# Designing a minibinder for a DUF1499 protein

The target is a DUF1499 domain-containing protein from Limimaricola.

Target sequence: MVAALAATAAPLVWVRVAPADVTAWHVDPMHVPRPPRPPREGGWLVRTGEANAAPPVFETDPATLMTAFGEIMRAEPRTRMIYESPAEGRATWVTRTPLIGFPDYTSVKAVPEAGGAALMIWARNRFGVSDMGVNRKRVERWIAELERRLPRR

Starting binder sequence: PREIPEAFRRALQAAFERIIPEVEMNDELLQDIHTYLYLPYEAELRELGEPVDEERVFEQSRAWAREIYREFGEEVARYRAAQ

This is the structural model for those sequences.
């Protein structure tokens, strides 16, 4: 009997004030158990092995790749870094949606490869079940921007 | 087919009015609307003690989200025409 009143204001407040638990959201993309299954499951997983897509490889070192990606994320609307693990080549950002402010998280890992570095990416929404392809479109746009800045293999 | 609860509609309208001058009609906005409708609808069904049919909850909230998104798009178009 309470759900209808609770459905109007409290979730909107919680979404905006809920703390980002770094332990829960700063993850290694290689440790994600399995890729989401669009369209019913939100998120986009880019990595070697079981994934939605194979990782892009750039002819650069991992630190340069991470720096370039970080510049792209600083330009992304409503986006900020929540944590980084530089020794592991990892970082995590939150992007908030424009209307309600739902948090979506992007965790990346830059991994050395012969002749360059690969970027592993786990982008997903904190709330809800589907993302309408939003995380895939973001990741694809960010990879395209990296290609304009760095030589791709 | 269930109608969108009026309280949900009012909350979305109020949020939308704050951003209408700069809002971009895109899938990110649609996701925003859908998630807002999905979460409280799912919670209501659980409160009633019913088994939650995730597929039905998803499709109903998706239908509501598409309806609201279309209405917001018409409103944006009217707003821009009046500028």
């Amino acid at each position: 009997m309470v759900a209808a009143l609770a459905a109007t204001a409290a979730p909107l407040v919680w979404v905006r004030v809920a703390p980002a638990d770094v332990t829960a959201w700063h993850v290694d993309p290689m440790h994600v158990p399995r890729p989401p299954r669009p369209p019913r499951e939100g998120g986009w997983l880019v990595r070697t092995g079981e994934a939605n897509a194979a990782p892009p490889v750039f002819e650069t070192d991992p630190a340069t790749l991470m720096t370039a990606f970080g510049e792209i994320m600083r330009a992304e609307p409503r986006t900020r870094m929540i944590y980084e693990s530089p020794a592991e080549g990892r970082a995590t950002w939150v992007t908030r949606t424009p209307l309600i402010g739902f948090p979506d998280y992007t965790s990346v890992k830059a991994v050395p490869e012969a002749g360059g570095a690969a970027l592993m990416i786990w982008a997903r929404n904190r709330f809800g079940v589907s993302d309408m392809g939003v995380n895939r479109k973001r990741v694809e746009r960010w990879i395209a921007e990296l290609e304009r800045r760095l030589p791709r293999r | 087919p269930r109608e969108i609860p009026e309280a949900f509609r009012r909350a979305l309208q109020a949020a939308f009015e704050r951003i209408i001058p700069e809002v971009e009609m895109n899938d990110e906005l649609l996701q925003d609307i859908h998630t807002y409708l999905y979460l409280p609808y799912e919670a209501e069904l659980r409160e009633l003690g019913e088994p939650v049919d995730e597929e039905r909850v998803f499709e109903q909230s998706r239908a509501w989200a598409r309806e609201i998104y279309r209405e917001f798009g018409e409103e944006v178009a009217r707003y821009r025409a009046a500028q």

All structures and outcomes described here are computed predictions, and none has been tested in an experiment.

## The central helix and its neighbours

Should D32N be considered a downgrade from the starting binder, our first working design? Yes, it is predicted to be a severe one. Asp32, on the binder's central helix (helix 2), hydrogen-bonds to the target's Thr97 and to the backbone of Leu99 and Ile100. With asparagine there, the binder can no longer be placed reliably on the target. The two side chains are similar in size, so this loop probably needs a charged carboxylate, a strong acceptor for backbone NH groups.

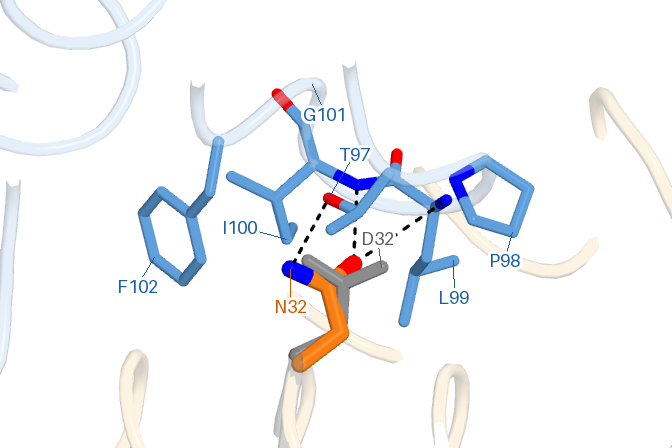
D32N beside target residues Thr97 to Phe102, with the old side chain in gray, the new one in orange and the target's residues in blue. Here and below, any dashes link polar atoms that lie close in one sampled model; the text counts only contacts that most of the models share.

What is the call on E44M: keep, cut or indifferent? Cut, since predicted binding worsens. Neither glutamate nor methionine makes lasting contact with the target from this helix 2 position. Elsewhere, binder Glu28 loses target Val134, and binder Tyr36 loses its hydrogen bond to the target's Thr8 backbone, but these distant changes offer no clear explanation.

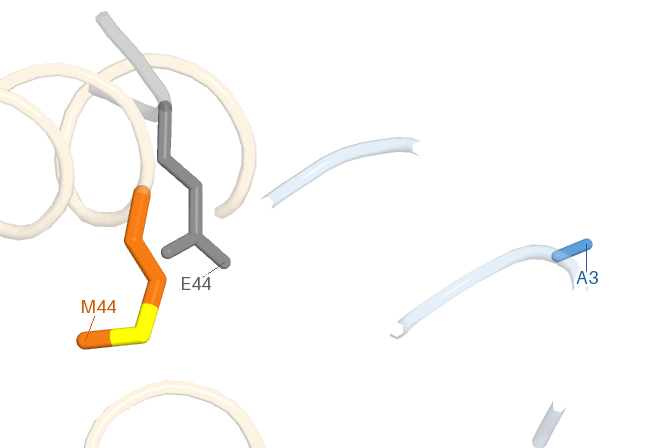
E44M shown with the target's Ala3.

With F8M+E55Q, is binding tightened or loosened? Seemingly neither, in the prediction. On helix 1, methionine gives up the contact that Phe8 makes with target Thr8. On helix 3, neutral glutamine only grazes target Arg40, where Glu55 forms a salt bridge. Neither interaction looks essential, and the working design stays as it is.

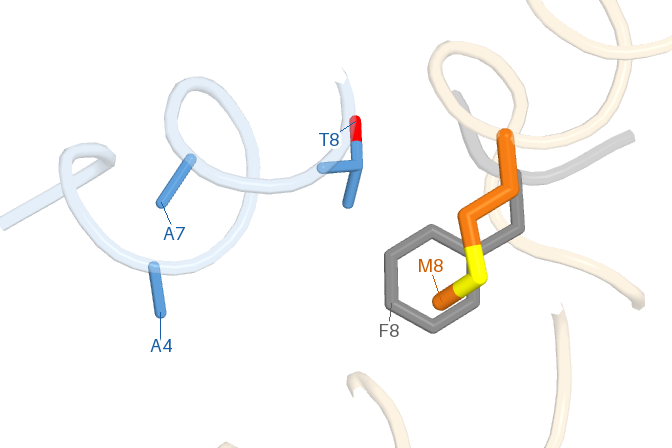
F8M near the target's Ala4, Ala7 and Thr8.

Would A15W+H34M make this binder worse or better? Neither, as modelled. Ala15 on helix 1 touches only target Leu99, whereas the much larger tryptophan also reaches Leu12, Arg16 and Ile100. Binder position 34 rests against target Met132 with either side chain. Other contacts come and go, including the loss of those to target Thr8, so gains and losses may cancel. Neither edit is kept.

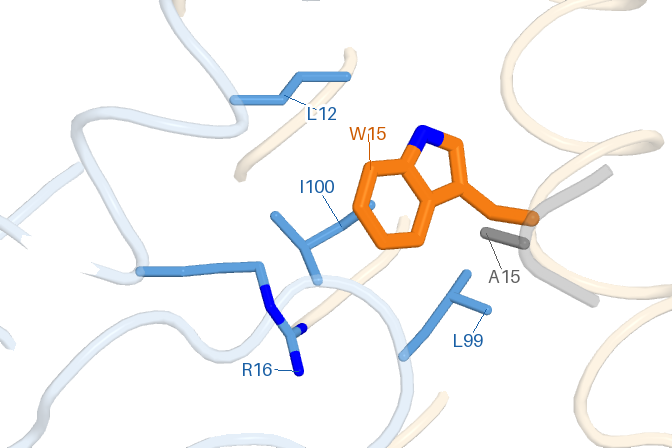
A15W among the target's Leu12, Arg16, Leu99 and Ile100.

Would the binder bind better or worse after R18T+E28I? Neither; it is expected to be similar. Threonine removes the positive charge that binder Arg18 holds near target Arg16. On helix 2, isoleucine gives up Glu28's salt bridges to target Arg78 and Arg138, but still lies against Pro98 and Val134 and adds Thr97. Less repulsion and more nonpolar contact may offset the lost charge pairing. The working design is unchanged.

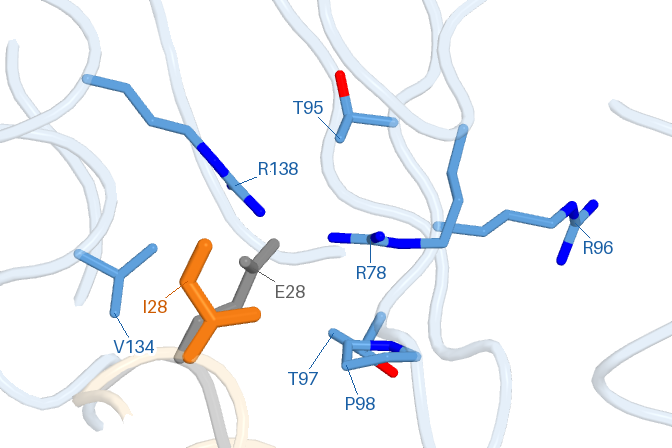
E28I with the target's Arg78, Thr97, Pro98, Val134 and Arg138.

Does Q31L strengthen the binder's hold? No, predicted binding stays roughly where it was. Leucine meets the same target residues as Gln31 on helix 2, namely Asp131, Met132 and Val134, while binder Glu28 slips off Val134. The glutamine's polar amide therefore seems dispensable, though leucine offers no reason to switch.

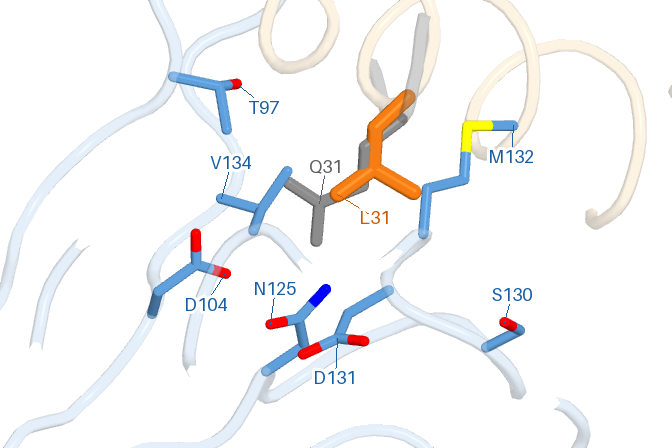
Q31L facing the target's Asp131, Met132 and Val134.

## The aromatic contacts and the target's Leu99 loop

Is Y36F+F58Y a downgrade from the working design? No, it is a predicted upgrade, and both edits are carried forward. On helix 2, Phe36 loses the tyrosine's hydrogen bond to the target's Thr8 backbone but stays against Leu12, Ile100 and Phe102, a greasy patch that plausibly suits a plain ring. On helix 3, Tyr58 keeps the contact with target Ser130 and extends to Arg40 and Val129, a more polar setting for a hydroxyl. Either edit, or both, could supply the gain.

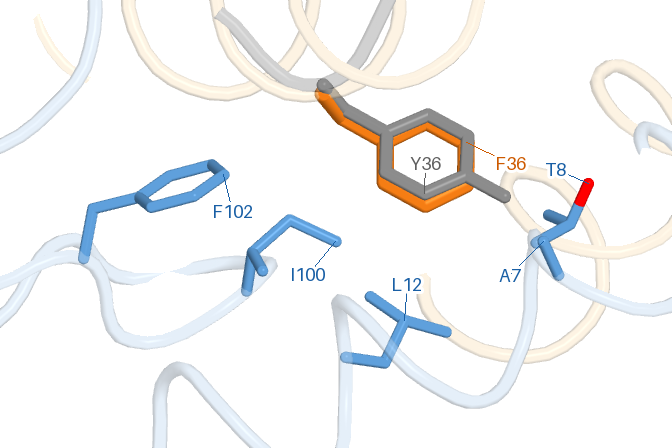
Y36F with the target's Thr8, Leu12, Ile100 and Phe102.

Is D32L one to keep, cut or shrug at? Cut, because predicted binding worsens sharply. Leucine is branched like aspartate, but its side chain cannot hydrogen-bond to target Thr97 or the neighbouring backbone, and no dependable bound arrangement emerges. Despite the oily side chains of target Leu99 and Ile100, the loop appears to need a polar partner here.

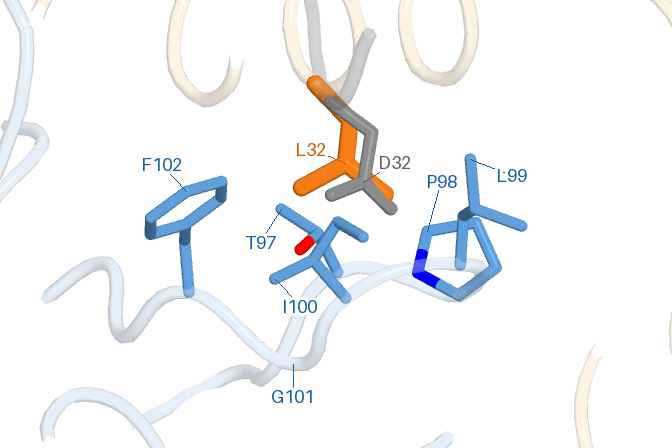
D32L laid onto the earlier design's pose, beside target residues Thr97 to Phe102.

Does A7M+Q31H tighten binding or loosen it? Neither, by the look of the prediction. Position 7 on helix 1 touches target Leu5 as either alanine or methionine. Binder His31 retains the glutamine's contacts and adds a hydrogen bond to target Asp104, while binder Tyr58 loses target Val129. A new hydrogen bond must displace bonds to water, which may be why it brings no evident benefit. These edits are left behind.

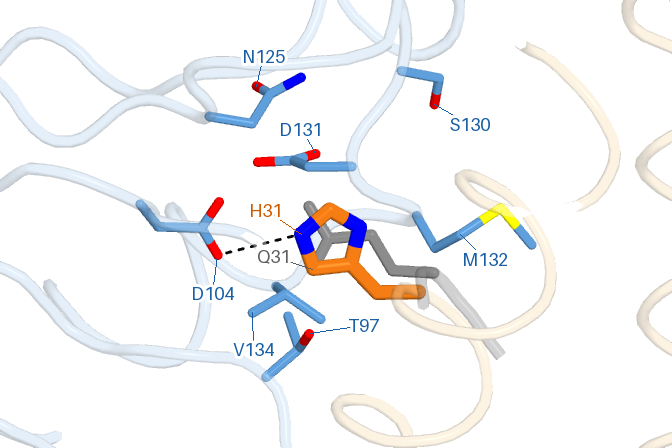
Q31H with the target's Asp104, Asp131, Met132 and Val134.

Hypothetically, would L29V+E44L make binding worse or better? Neither, as computed, so the working design stands. Shortening Leu29 on helix 2 trades its contact with target Leu99 for a light brush with Pro98. Binder position 44 only skims target Ala4 before and after, and binder Glu47 picks up target Ala3. The full reach of Leu29 seems optional in this combination.

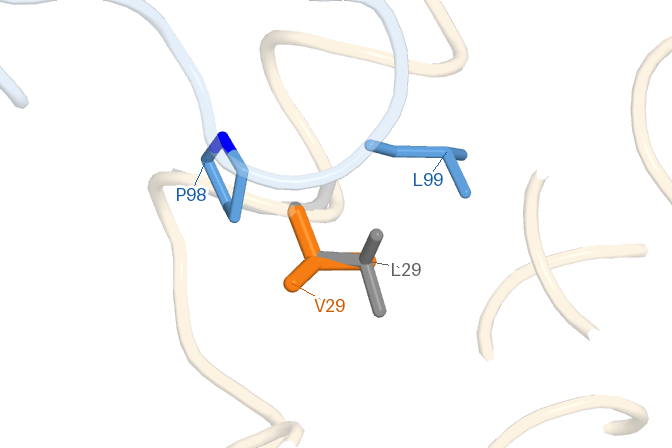
L29V next to the target's Pro98 and Leu99.

After I19V+E28D, would the binder bind better or worse? Worse, according to the prediction, and the pair is dropped. Each edit shortens a side chain by one carbon. On helix 1, Val19 only grazes target Pro98 and Leu99, where Ile19 sits against Leu99. Binder Asp28 keeps the salt bridges to target Arg78 and Arg138, while binder Tyr58 loses target Val129. Looser packing or poorer salt-bridge geometry could be responsible.

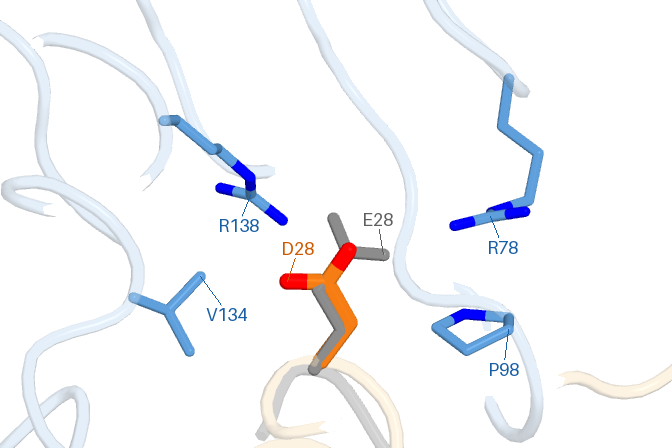
E28D with the target's Arg78, Pro98, Val134 and Arg138.

Does L29A+D32E strengthen the grip on the target? No, modelled binding gets much weaker. Binder Ala29 no longer reaches target Leu99. Binder Glu32 preserves the aspartate's hydrogen bonds and even adds one to the target's Gly101 backbone, yet binder Gln31 loses target Val134 and binder Tyr58 loses target Ser130. The longer acid may push the binder out of register, although the missing leucine could also matter. Neither edit survives.

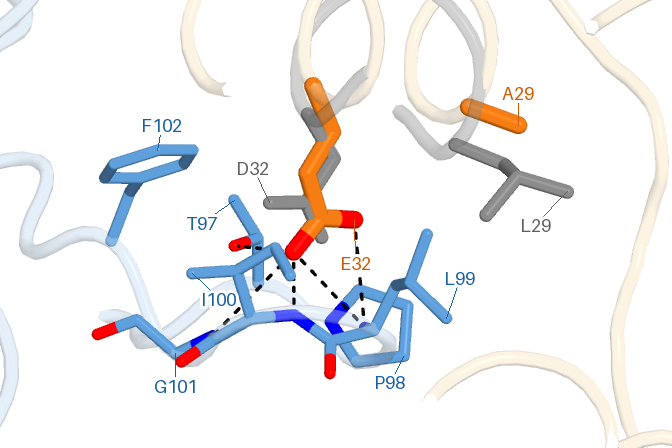
L29A+D32E along target residues Thr97 to Phe102.

## Around the target's Met132 and Phe102

Should Q31N+R62L count as a downgrade? No, it is computed to be an upgrade, and both edits join the working design. The shorter Asn31 stays against target Asp131 and Met132 but lets go of Val134. On helix 3, position 62 loses its positive charge and remains at the fringe of target Met132. Binder Tyr58 gains a hydrogen bond to target Ser130, so the pair may seat this loop better, though neither edit can be credited alone.

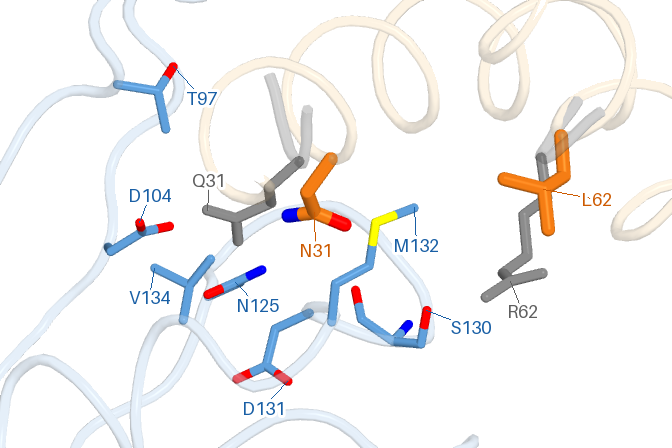
Q31N+R62L around the target's Ser130, Asp131, Met132 and Val134.

Keep, cut or indifferent: where does A15I+F36H fall? Cut, as expected binding drops steeply. Binder Ile15 adds target Leu12 to its contact with Leu99. Binder His36 still meets target Leu12, Ile100 and Phe102, but loses the phenylalanine's contact with Thr8. Burying a polar imidazole in that hydrophobic patch is a likely cost, although a branched isoleucine on helix 1 may contribute too.

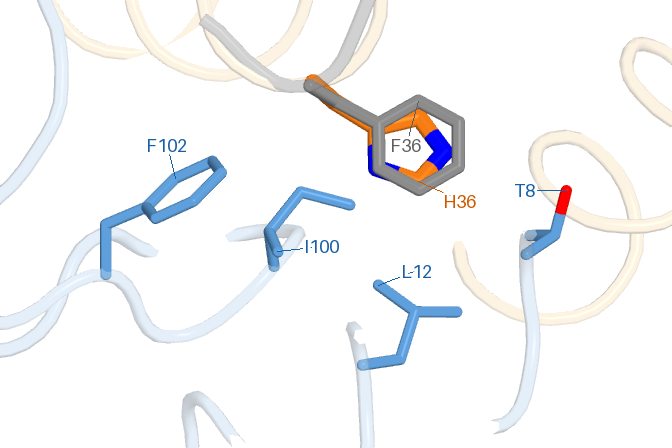
F36H among the target's Thr8, Leu12, Ile100 and Phe102.

With L29V+D32F, is binding tightened or loosened? Greatly loosened, the prediction suggests, and the pair is discarded. The binder finds no convincing placement, so its new contacts cannot be read. Since L29V is tolerated in an earlier design, suspicion falls on Phe32, whose bulky ring cannot replace the aspartate's hydrogen bonds to target Thr97, Leu99 and Ile100.

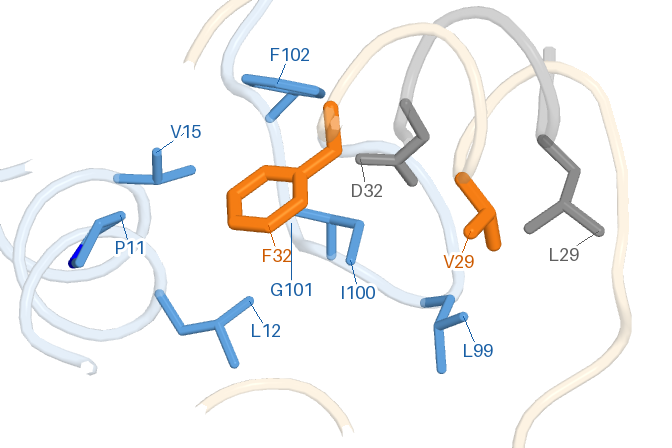
L29V+D32F with the target's Leu12, Leu99, Ile100 and Phe102.

Would N31Y+E50F leave the binder worse or better at binding? Neither, in the model, and the edits are not adopted. Binder Tyr31 keeps target Asp131 and Met132, spreads onto Thr97, Asn125 and Val134, and hydrogen-bonds to Asp104. Position 50, in a binder loop, stays clear of the target. Among other shifts, binder Leu30 loses target Met132 and binder Tyr58 loses its hydrogen bond, so the larger ring may simply trade contacts.

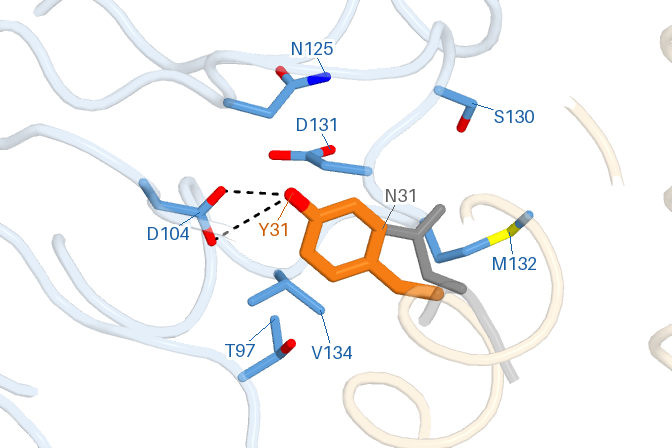
N31Y with the target's Thr97, Asp104, Asn125, Asp131, Met132 and Val134.

## The target's first helix and its charged surface

Would the binder do better or worse after A7D? Neither; computed binding is similar. Ala7 on helix 1 makes only glancing contact with target Leu5 and Thr8, whereas aspartate hydrogen-bonds to Thr8. At the rim of an interface, water probably satisfies these groups about as well as they satisfy each other. Alanine stays.

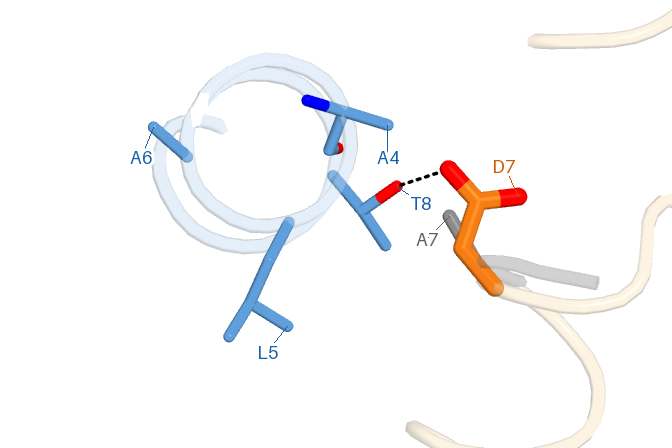
A7D beside the target's Ala4, Leu5, Ala6 and Thr8.

Does N31R+E44R strengthen how the binder holds on? No, predicted binding hardly moves, and the working design is retained. Binder Arg31 reaches target Val134 and forms a salt bridge with Asp104, but also comes near the positive Arg138. Binder Arg44 loses the faint contact with target Ala4, and binder Tyr58 loses its hydrogen bond to target Ser130. Attraction and repulsion may roughly balance.

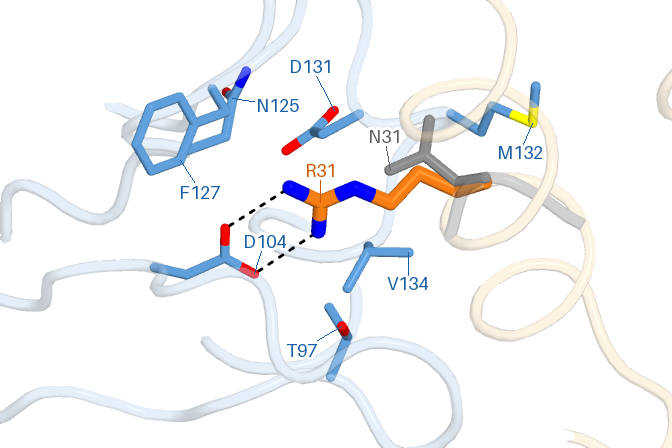
N31R with the target's Asp104, Asp131, Met132 and Val134.

Should P40S be considered a downgrade from the working design? No, it is a predicted upgrade and is kept. Neither proline nor serine touches the target consistently, so contacts do not explain the gain. Position 40 lies in helix 2, where proline's ring restricts the backbone and removes a hydrogen-bond donor. Serine may let the helix settle more comfortably near binder Phe36 and Leu39.

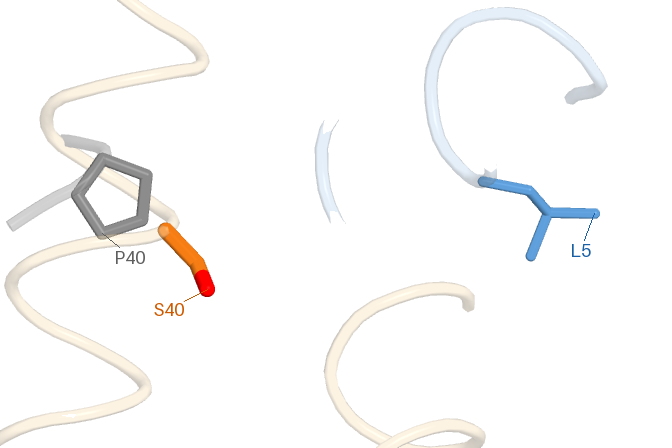
P40S shown with the target's Leu5.

## The whole interface

The best design of the series carries Q31N+Y36F+P40S+F58Y+R62L. It is predicted to bind far better than the start, with a confidently modelled interface.

Its sequence: PREIPEAFRRALQAAFERIIPEVEMNDELLNDIHTFLYLSYEAELRELGEPVDEERVYEQSLAWAREIYREFGEEVARYRAAQ

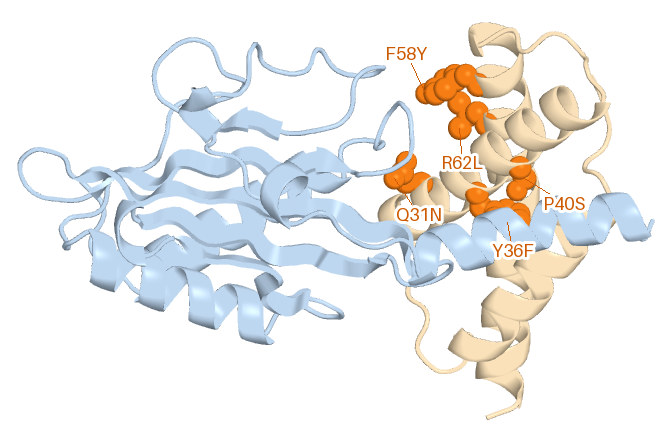
The whole final complex, with the target in pale blue, the binder in pale orange and side chains that differ from the start as orange spheres.

What, then, does this target want from a binder? Above all, the predictions favor aspartate at binder position 32, bonded to target Thr97 and the backbone of Leu99 and Ile100. Asparagine or leucine alone is very costly there, as are the pairs containing glutamate or phenylalanine.

Around that anchor, they favor nonpolar cover. Binder Ala15, Ile19 and Leu29 surround target Leu99, binder Thr35 and Leu39 meet target Phe102 and Phe127, and binder Phe36 lies against target Leu12, Ile100 and Phe102. That plain ring is favored together with Tyr58, which reaches target Ser130. So is a compact Asn31 paired with an uncharged Leu62 near target Met132, and so is serine over proline at binder position 40.

Binder Asp27, Glu28 and Glu55 pair with basic target residues, though the salt bridges at 28 and 55 can each be lost in paired edits at little predicted cost. The predictions argue against Met44, His36 combined with Ile15, and shortening positions 19 and 28 together. Designs that merely add contacts at binder positions 7, 15 or 31 bring no predicted gain.